The target is a DUF2642 domain-containing protein from Bacillales, and the sequence shown may be just one domain of it. Its site combines the edge of a strand near the C-terminus, the neighbouring loops and the N-terminal helix.

Target: MKDKLRSLIGKQVQVASALDLTTGVLVSVDDTKLTVRTSRLTGYDNGHYAIFQLNRVSYVRVVS

Starting minibinder, 88 residues: DNLLTQIISFLRANGETTLANSLISAAKALEENATSKRIRTLINTLKEIRKVLKKDKSSEAKRLDRELAVVIERMKQAKPGDKFVFIQ

Predicted starting complex, target first:
Amino acid sequence: MKDKLRSLIGKQVQVASALDLTTGVLVSVDDTKLTVRTSRLTGYDNGHYAIFQLNRVSYVRVVS
Amino acid sequence: DNLLTQIISFLRANGETTLANSLISAAKALEENATSKRIRTLINTLKEIRKVLKKDKSSEAKRLDRELAVVIERMKQAKPGDKFVFIQ
């Protein structure tokens, strides 16, 4: 499962949890969490990051 | 625990092992190749699980039912060829 997630690093993904559906580029995956760089900027050059606890995520879907 | 794990645990605890296995199989099949039939199978499996949850009066079952409703609506947007990884 973690290997399948790591194969998606660099792709634009949807991260689905019970309360949230977030779109962005998957930048990292470790044993407990994944990190997504959103495409929306909030006044910064680098973009915005969202961190998700894997035990709260239902699925990850690649957005083409 | 994420939603999928909570659902499987609930179903097993309530004697619905066949339905729990159906969910696991449907998710794995979708990860292998997201066809229209496999998307529909997952959605229908989730709907059957909601019927079981609606019979249970616990607050946990009610919460799981509400969260599954959201997943079903999200899965209706899925297209053949989509790449999924389900977290367990």

At the outset, binder residues 83 to 87 form a strand that pairs with target Ser58, Val60 and Val62, while the binder's fourth helix reaches the region from target Ser17 to Leu21. All structures and binding outcomes here come from computation, not experiment.

## Step 1: position 87

Might the Ile87 to Phe variant be expected to bind more poorly than the starting design? Yes, poorer binding is predicted. Ile87, on the binder's strand, packs against target Met1, Leu5, Val57 and Ser58. The ring keeps these and adds Leu54, Tyr59 and Val60, but binder Val85 loses target Leu5. Touching more residues need not mean a better fit.

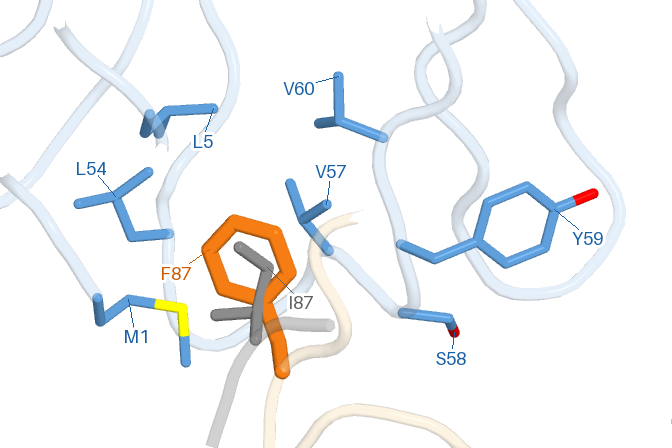
Ile87 to Phe near target Met1, Leu5 and Val60, with the old side chain gray, the new one orange and target residues blue. The close-ups each come from a single predicted structure, whose polar contacts are dashed; the discussion ignores those that don't recur across predictions.

## Step 2: position 77

Does Gln77 to Glu compromise binding relative to the running best? Yes, it is predicted to. This fourth-helix position gains a hydrogen bond to target Gln14 where it had no steady contact. However, binder Asn2 loses target Val57, and binder Lys83 comes near the like-charged target Lys11, which may outweigh the gain.

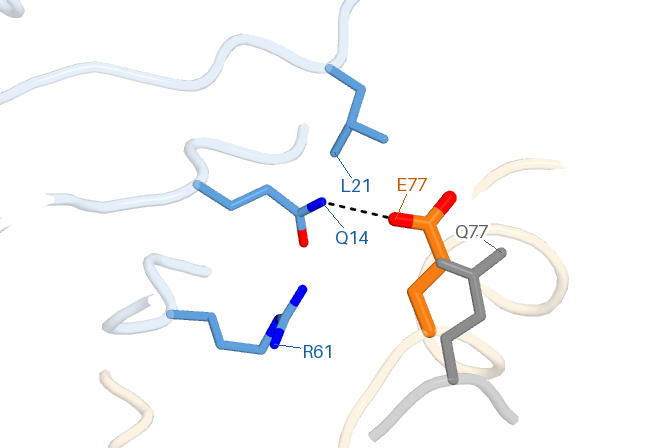
Gln77 to Glu, with target Gln14, Leu21 and Arg61.

## Step 3: position 66

Suppose we introduce Arg66 to Phe: what happens to binding? Predicted binding stays put. Neither side chain at this fourth-helix position touches the target steadily, which probably explains why so different a chemistry matters so little.

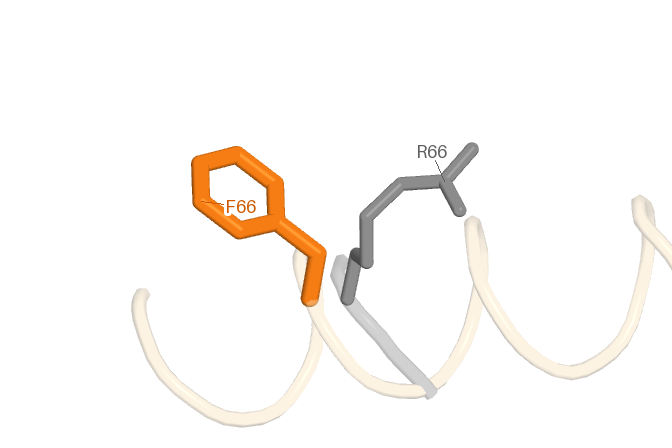
Arg66 to Phe, with no target residue close enough to draw.

## Step 4: positions 7, 83 and 88

Is the variant with Ile7 to Thr, Lys83 to Thr and Gln88 to His worth pursuing? Not for binding, which is predicted to be about unchanged. Position 7 makes no steady contact, and position 88 only grazes target Met1. Thr83 keeps the lysine's packing and backbone hydrogen bond with target Val62. Binder Arg74 loses target Asp20, and Ile87 loses target Leu5, at no apparent net cost.

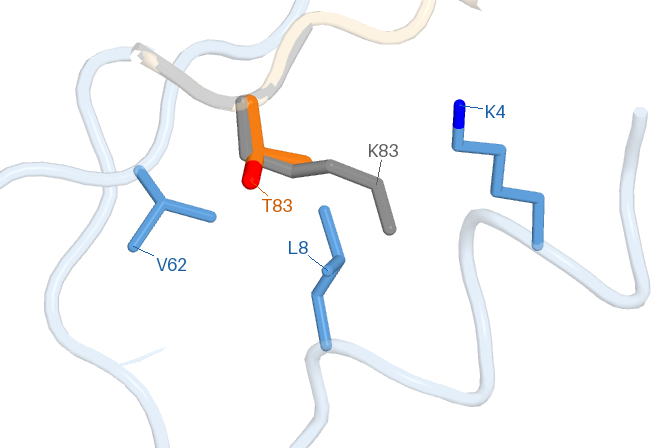
Lys83 to Thr, with target Lys4, Leu8 and Val62.

## Step 5: positions 47, 71 and 87

What would you expect Lys47 to Glu, Val71 to Phe and Ile87 to Phe to do to binding? They probably strengthen it, by the prediction, and all three are carried into a new running best. Position 47 stays off the interface, and Phe87 makes the contacts seen in step 1. Val71, on the fourth helix, had no steady contact, whereas Phe71 reaches target Ser58 and Tyr59. That packing is a plausible source of the gain, though this step cannot separate the substitutions.

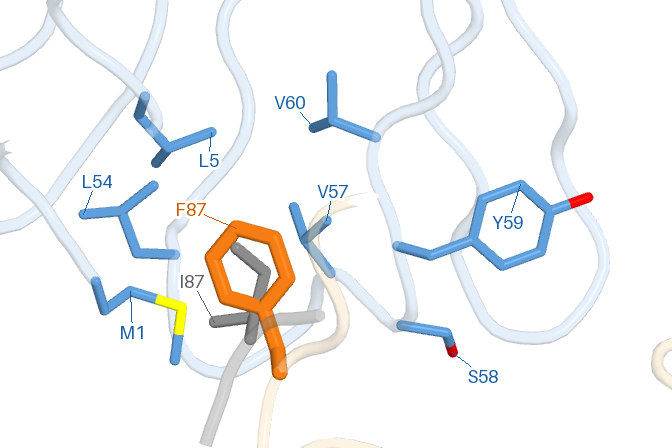
Ile87 to Phe, with target Met1, Leu5, Leu54 and Val57 to Val60.

## Step 6: positions 2, 24 and 45

With Asn2 to Gly, Ile24 to Val and Thr45 to Ile, is the binder stronger or weaker than the running best? Weaker, in the model. Binder Asn2 makes a backbone hydrogen bond with target Asn55 and rests against Arg56; glycine only brushes that region. Binder Phe87 also loses target Met1 and Ser58. Positions 24 and 45 make no steady contact, so added flexibility at position 2 is a reasonable suspect.

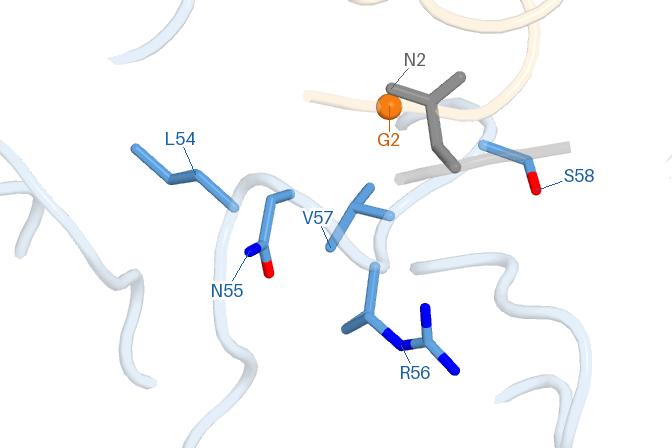
Asn2 to Gly, with target Leu54 to Ser58.

## Step 7: positions 47, 67 and 87

Might Glu47 to Lys, Glu67 to Gln and Phe87 to Ile be expected to weaken binding? No, it should be similar. Position 47 remains out of contact, and Gln67 meets target Ala18 as the glutamate did. Ile87 gives up target Leu54, Tyr59 and Val60, while binder Asn2 and Met75 regain contacts. Undoing two substitutions from step 5 costs little, pointing to Phe71 as the useful one.

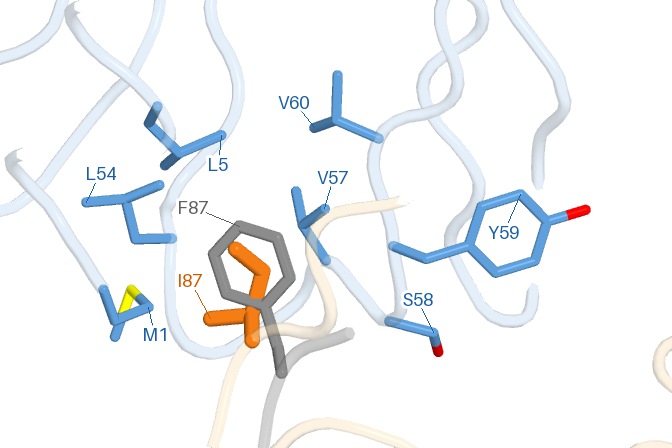
Phe87 to Ile, with target Met1, Leu5, Leu54 and Val57 to Val60.

## Step 8: position 82

Does Asp82 to Phe compromise binding? Yes, severely, according to the prediction. Asp82, in the loop just before the binder's strand, forms a salt bridge with target Arg61. An uncharged ring cannot replace that pairing, which may be why the model no longer finds a reliable placement for the binder.

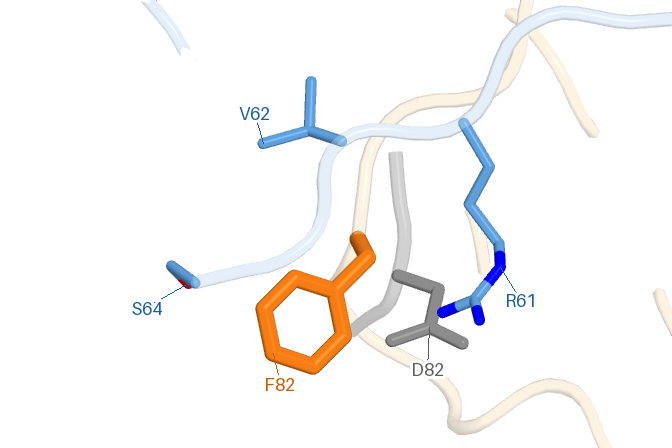
Asp82 to Phe, with target Arg61, Val62 and Ser64.

## Step 9: positions 74, 85 and 88

If we introduce Arg74 to Glu, Val85 to Gly and Gln88 to Ser, what happens? Predicted binding drops sharply, leaving no trustworthy arrangement. Binder Arg74 donates hydrogen bonds to the backbone of target Ser17 and Asp20, which glutamate cannot do. Val85 packs against target Lys4 and pairs with Val60, and glycine tends to destabilize strands. Either change could be responsible; Gln88 has no steady contact to lose.

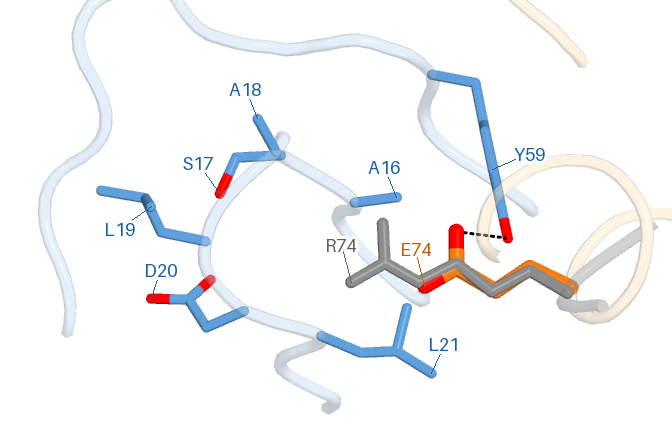
Arg74 to Glu, with target Ala16 to Leu21 and Tyr59.

## Step 10: positions 1, 83 and 85

Is the variant with Asp1 to Leu, Lys83 to Leu and Val85 to Thr worth pursuing? No, it is predicted to bind far worse, and its placement is uncertain. Asp1 only skims target Asn55, but Lys83 and Val85 pair with target Val62 and Val60. Threonine may put a hydroxyl where a nonpolar group fits better, although no substitution is isolated here.

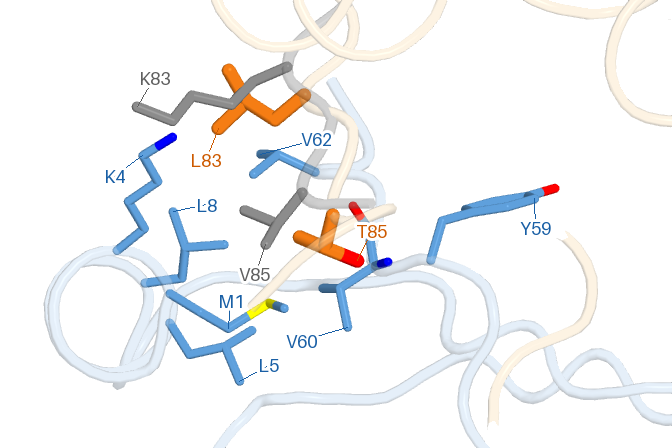
Lys83 to Leu and Val85 to Thr, laid onto the earlier design's pose, with target Lys4, Leu8, Val60 and Val62.

## Step 11: position 84

What would you expect Phe84 to Trp to do to binding? Probably weaken it, the model says. Both rings lie against target Tyr59 and Arg61. Elsewhere, binder Arg74 loses its hydrogen bond to target Asp20, while Asn2 and Asp82 gain contacts. These mixed changes do not explain the result, though the larger ring may fit less comfortably.

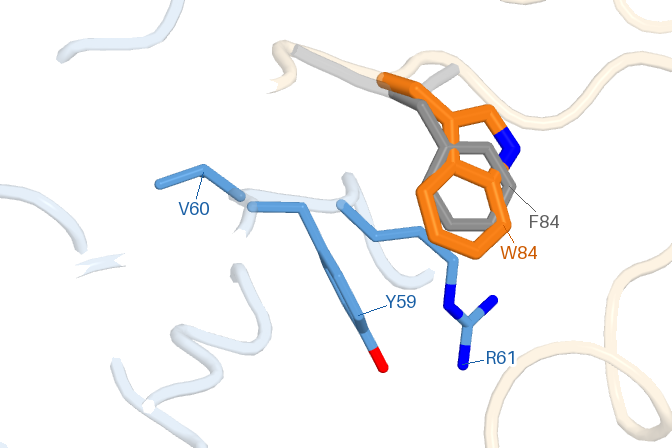
Phe84 to Trp, with target Tyr59, Val60 and Arg61.

## Step 12: positions 2, 74 and 82

Do Asn2 to Trp, Arg74 to Leu and Asp82 to Trp give a stronger binder or a weaker one? A far weaker one is predicted, and it sits differently. Trp2 moves against target Leu5, Leu54 and Val57, which binder Phe87 loses. Leu74 touches target Tyr59 but lacks the arginine's hydrogen bonds, and Trp82 packs on target Arg61 without a salt bridge. The new hydrophobic contacts seem a poor exchange for these polar anchors.

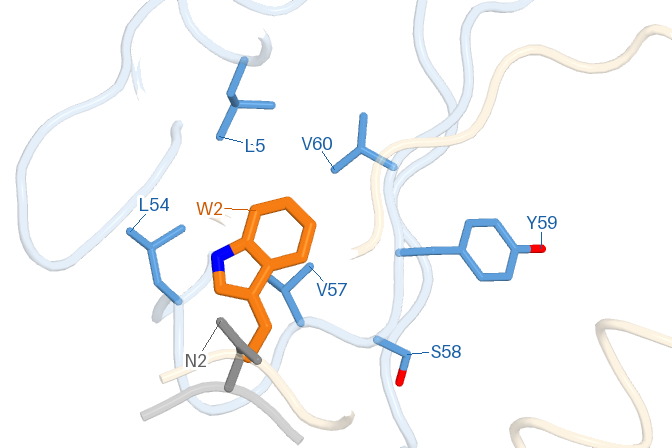
Asn2 to Trp, with the old binder laid onto the new pose, near target Leu5, Leu54 and Val57 to Val60.

## Step 13: position 45

Might the Thr45 to Val variant bind more poorly? No, similar binding is expected. The two side chains are alike in shape, and neither makes steady contact with the target from this spot on the binder's third helix.

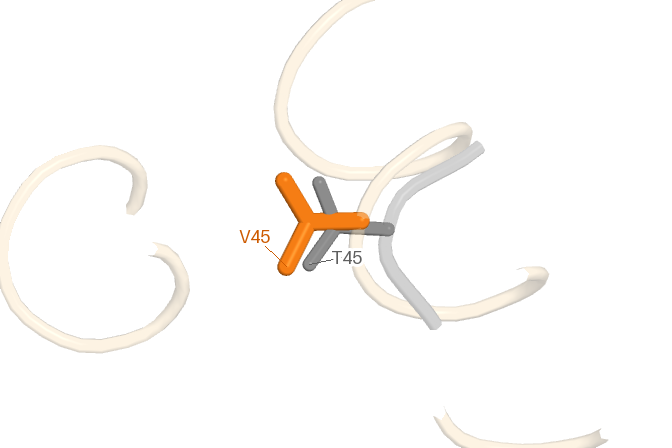
Thr45 to Val, with no target residue near enough to show.

## Step 14: position 84

Does Phe84 to Gln compromise binding? Yes, the predicted loss is large, and no dependable complex emerges. A flexible, polar side chain replaces the ring that covered target Tyr59 and Arg61. Together with step 11, this suggests that the position needs a flat, nonpolar surface of about phenylalanine's size.

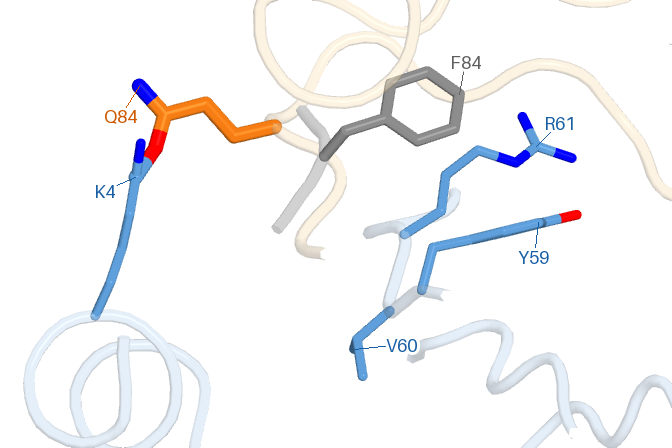
Phe84 to Gln, with target Lys4, Tyr59, Val60 and Arg61.

## Step 15: positions 2, 82 and 86

What happens when we introduce Asn2 to Ser, Asp82 to Asn and Phe86 to Tyr? Predicted binding falls steeply, and the model cannot place the binder with confidence. Each change is modest, but each alters a contact residue: Asn2 at target Asn55 and Arg56, Asp82 at Arg61, and Phe86 at Tyr59. Losing the negative charge would fit step 8, though the other substitutions may contribute.

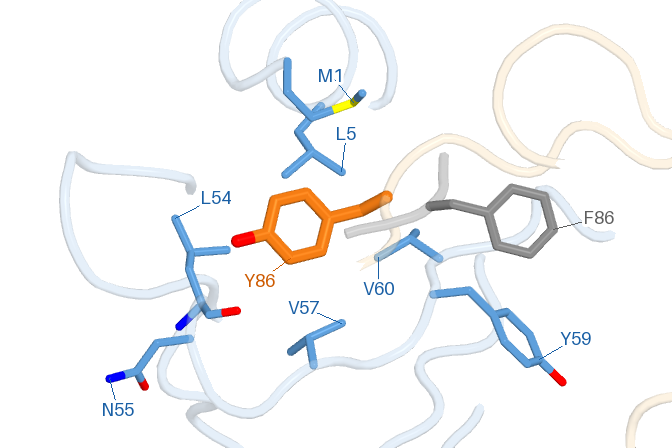
Phe86 to Tyr, with target residues including Leu54, Val57 and Tyr59.

## Step 16: position 83

Is Lys83 to Thr, on its own, worth pursuing? Yes, it is predicted to bind better and becomes the running best. Thr83 keeps the backbone hydrogen bond with target Val62 but packs against Leu8 instead. Binder Gln77 and Pro80 gain hydrogen bonds to target Arg61 and Ser64, and Glu31 trades its salt bridge with target Lys4 for a hydrogen bond. A short, strand-favoring residue may seat this end better. Step 4 showed no such gain, so the benefit appears to depend on the rest of the sequence.

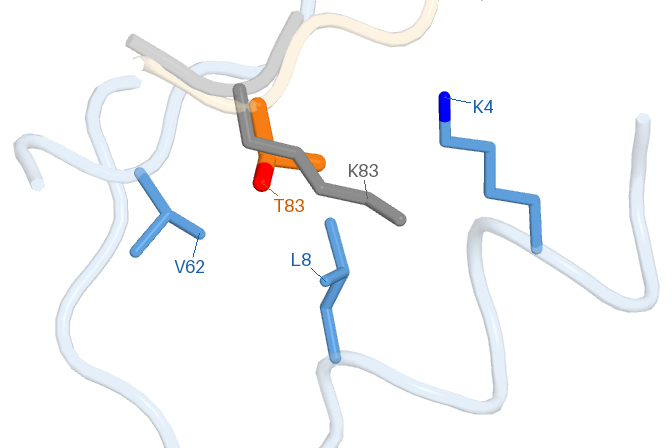
Lys83 to Thr, beside target Lys4, Leu8 and Val62.

## Step 17: position 67

What would you expect Glu67 to Arg to do to binding? Probably nothing, by the prediction. Arginine packs against target Ala18, which the glutamate only grazes, while binder Arg74 loses packing with target Ala16 and Tyr59. Charge seems to matter little at this edge.

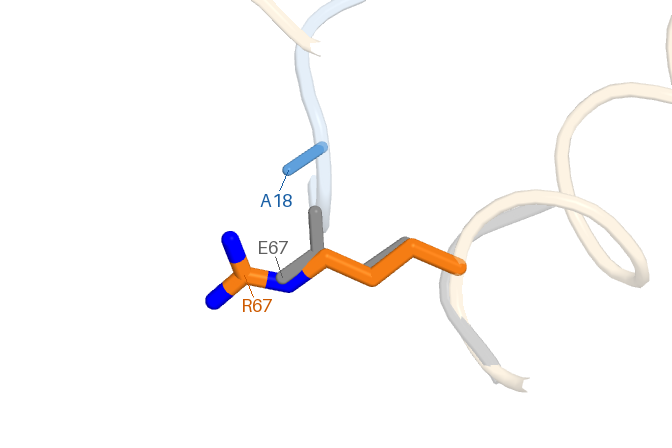
Glu67 to Arg, with target Ala18.

## Step 18: position 71

Is the Phe71 to Tyr variant stronger or weaker than the running best? Far weaker, in the model. The ring still meets target Ser58 and Tyr59, but binder Pro80 loses its hydrogen bond to target Ser64. Arg74 loses the same packing as in step 17, where that was tolerated. The contacts hardly explain so large a drop; perhaps the hydroxyl is poorly accommodated.

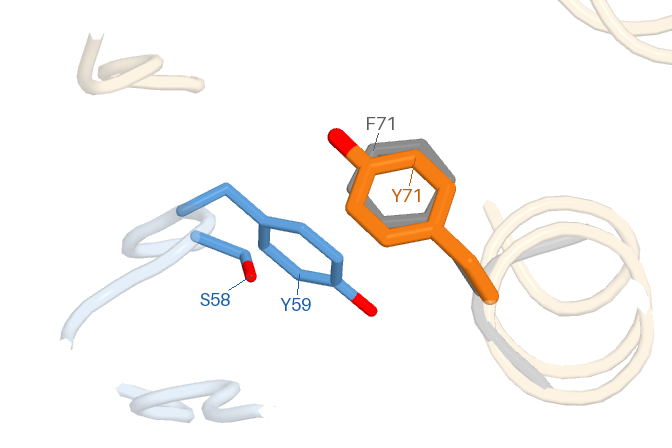
Phe71 to Tyr, with target Ser58 and Tyr59.

## What the target wants

The best design comes from step 16 and carries Lys47 to Glu, Val71 to Phe, Lys83 to Thr and Ile87 to Phe. It is predicted to bind far better than the start, with a confidently modelled interface.

Final design: DNLLTQIISFLRANGETTLANSLISAAKALEENATSKRIRTLINTLEEIRKVLKKDKSSEAKRLDRELAVFIERMKQAKPGDTFVFFQ

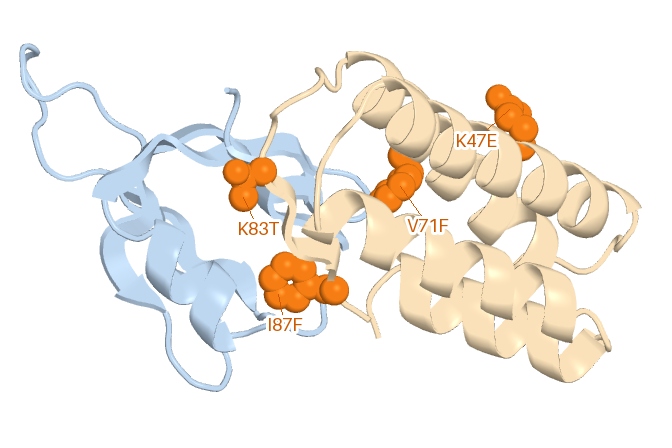
The final complex, with the target pale blue, the binder pale orange and the side chains that differ from the start as orange spheres.

The predictions favor a binder strand paired with target Ser58, Val60 and Val62, carrying threonine at 83, valine at 85 and a hydrophobic residue at 87, where the choice between Ile and Phe depends on context. Around target Tyr59 they favor phenylalanine at binder positions 71 and 84, alongside Phe86. Binder Asp82 supplies a negative charge for target Arg61. Binder Arg74 and Asn2, which hydrogen-bond to the target's backbone, also look worth keeping, though they were changed only in combinations.

The predictions argue against tyrosine at 71, glutamate at 77, an uncharged residue at 82, and tryptophan or glutamine at 84. Single substitutions at binder positions 45, 66 and 67 leave predicted binding about where it was.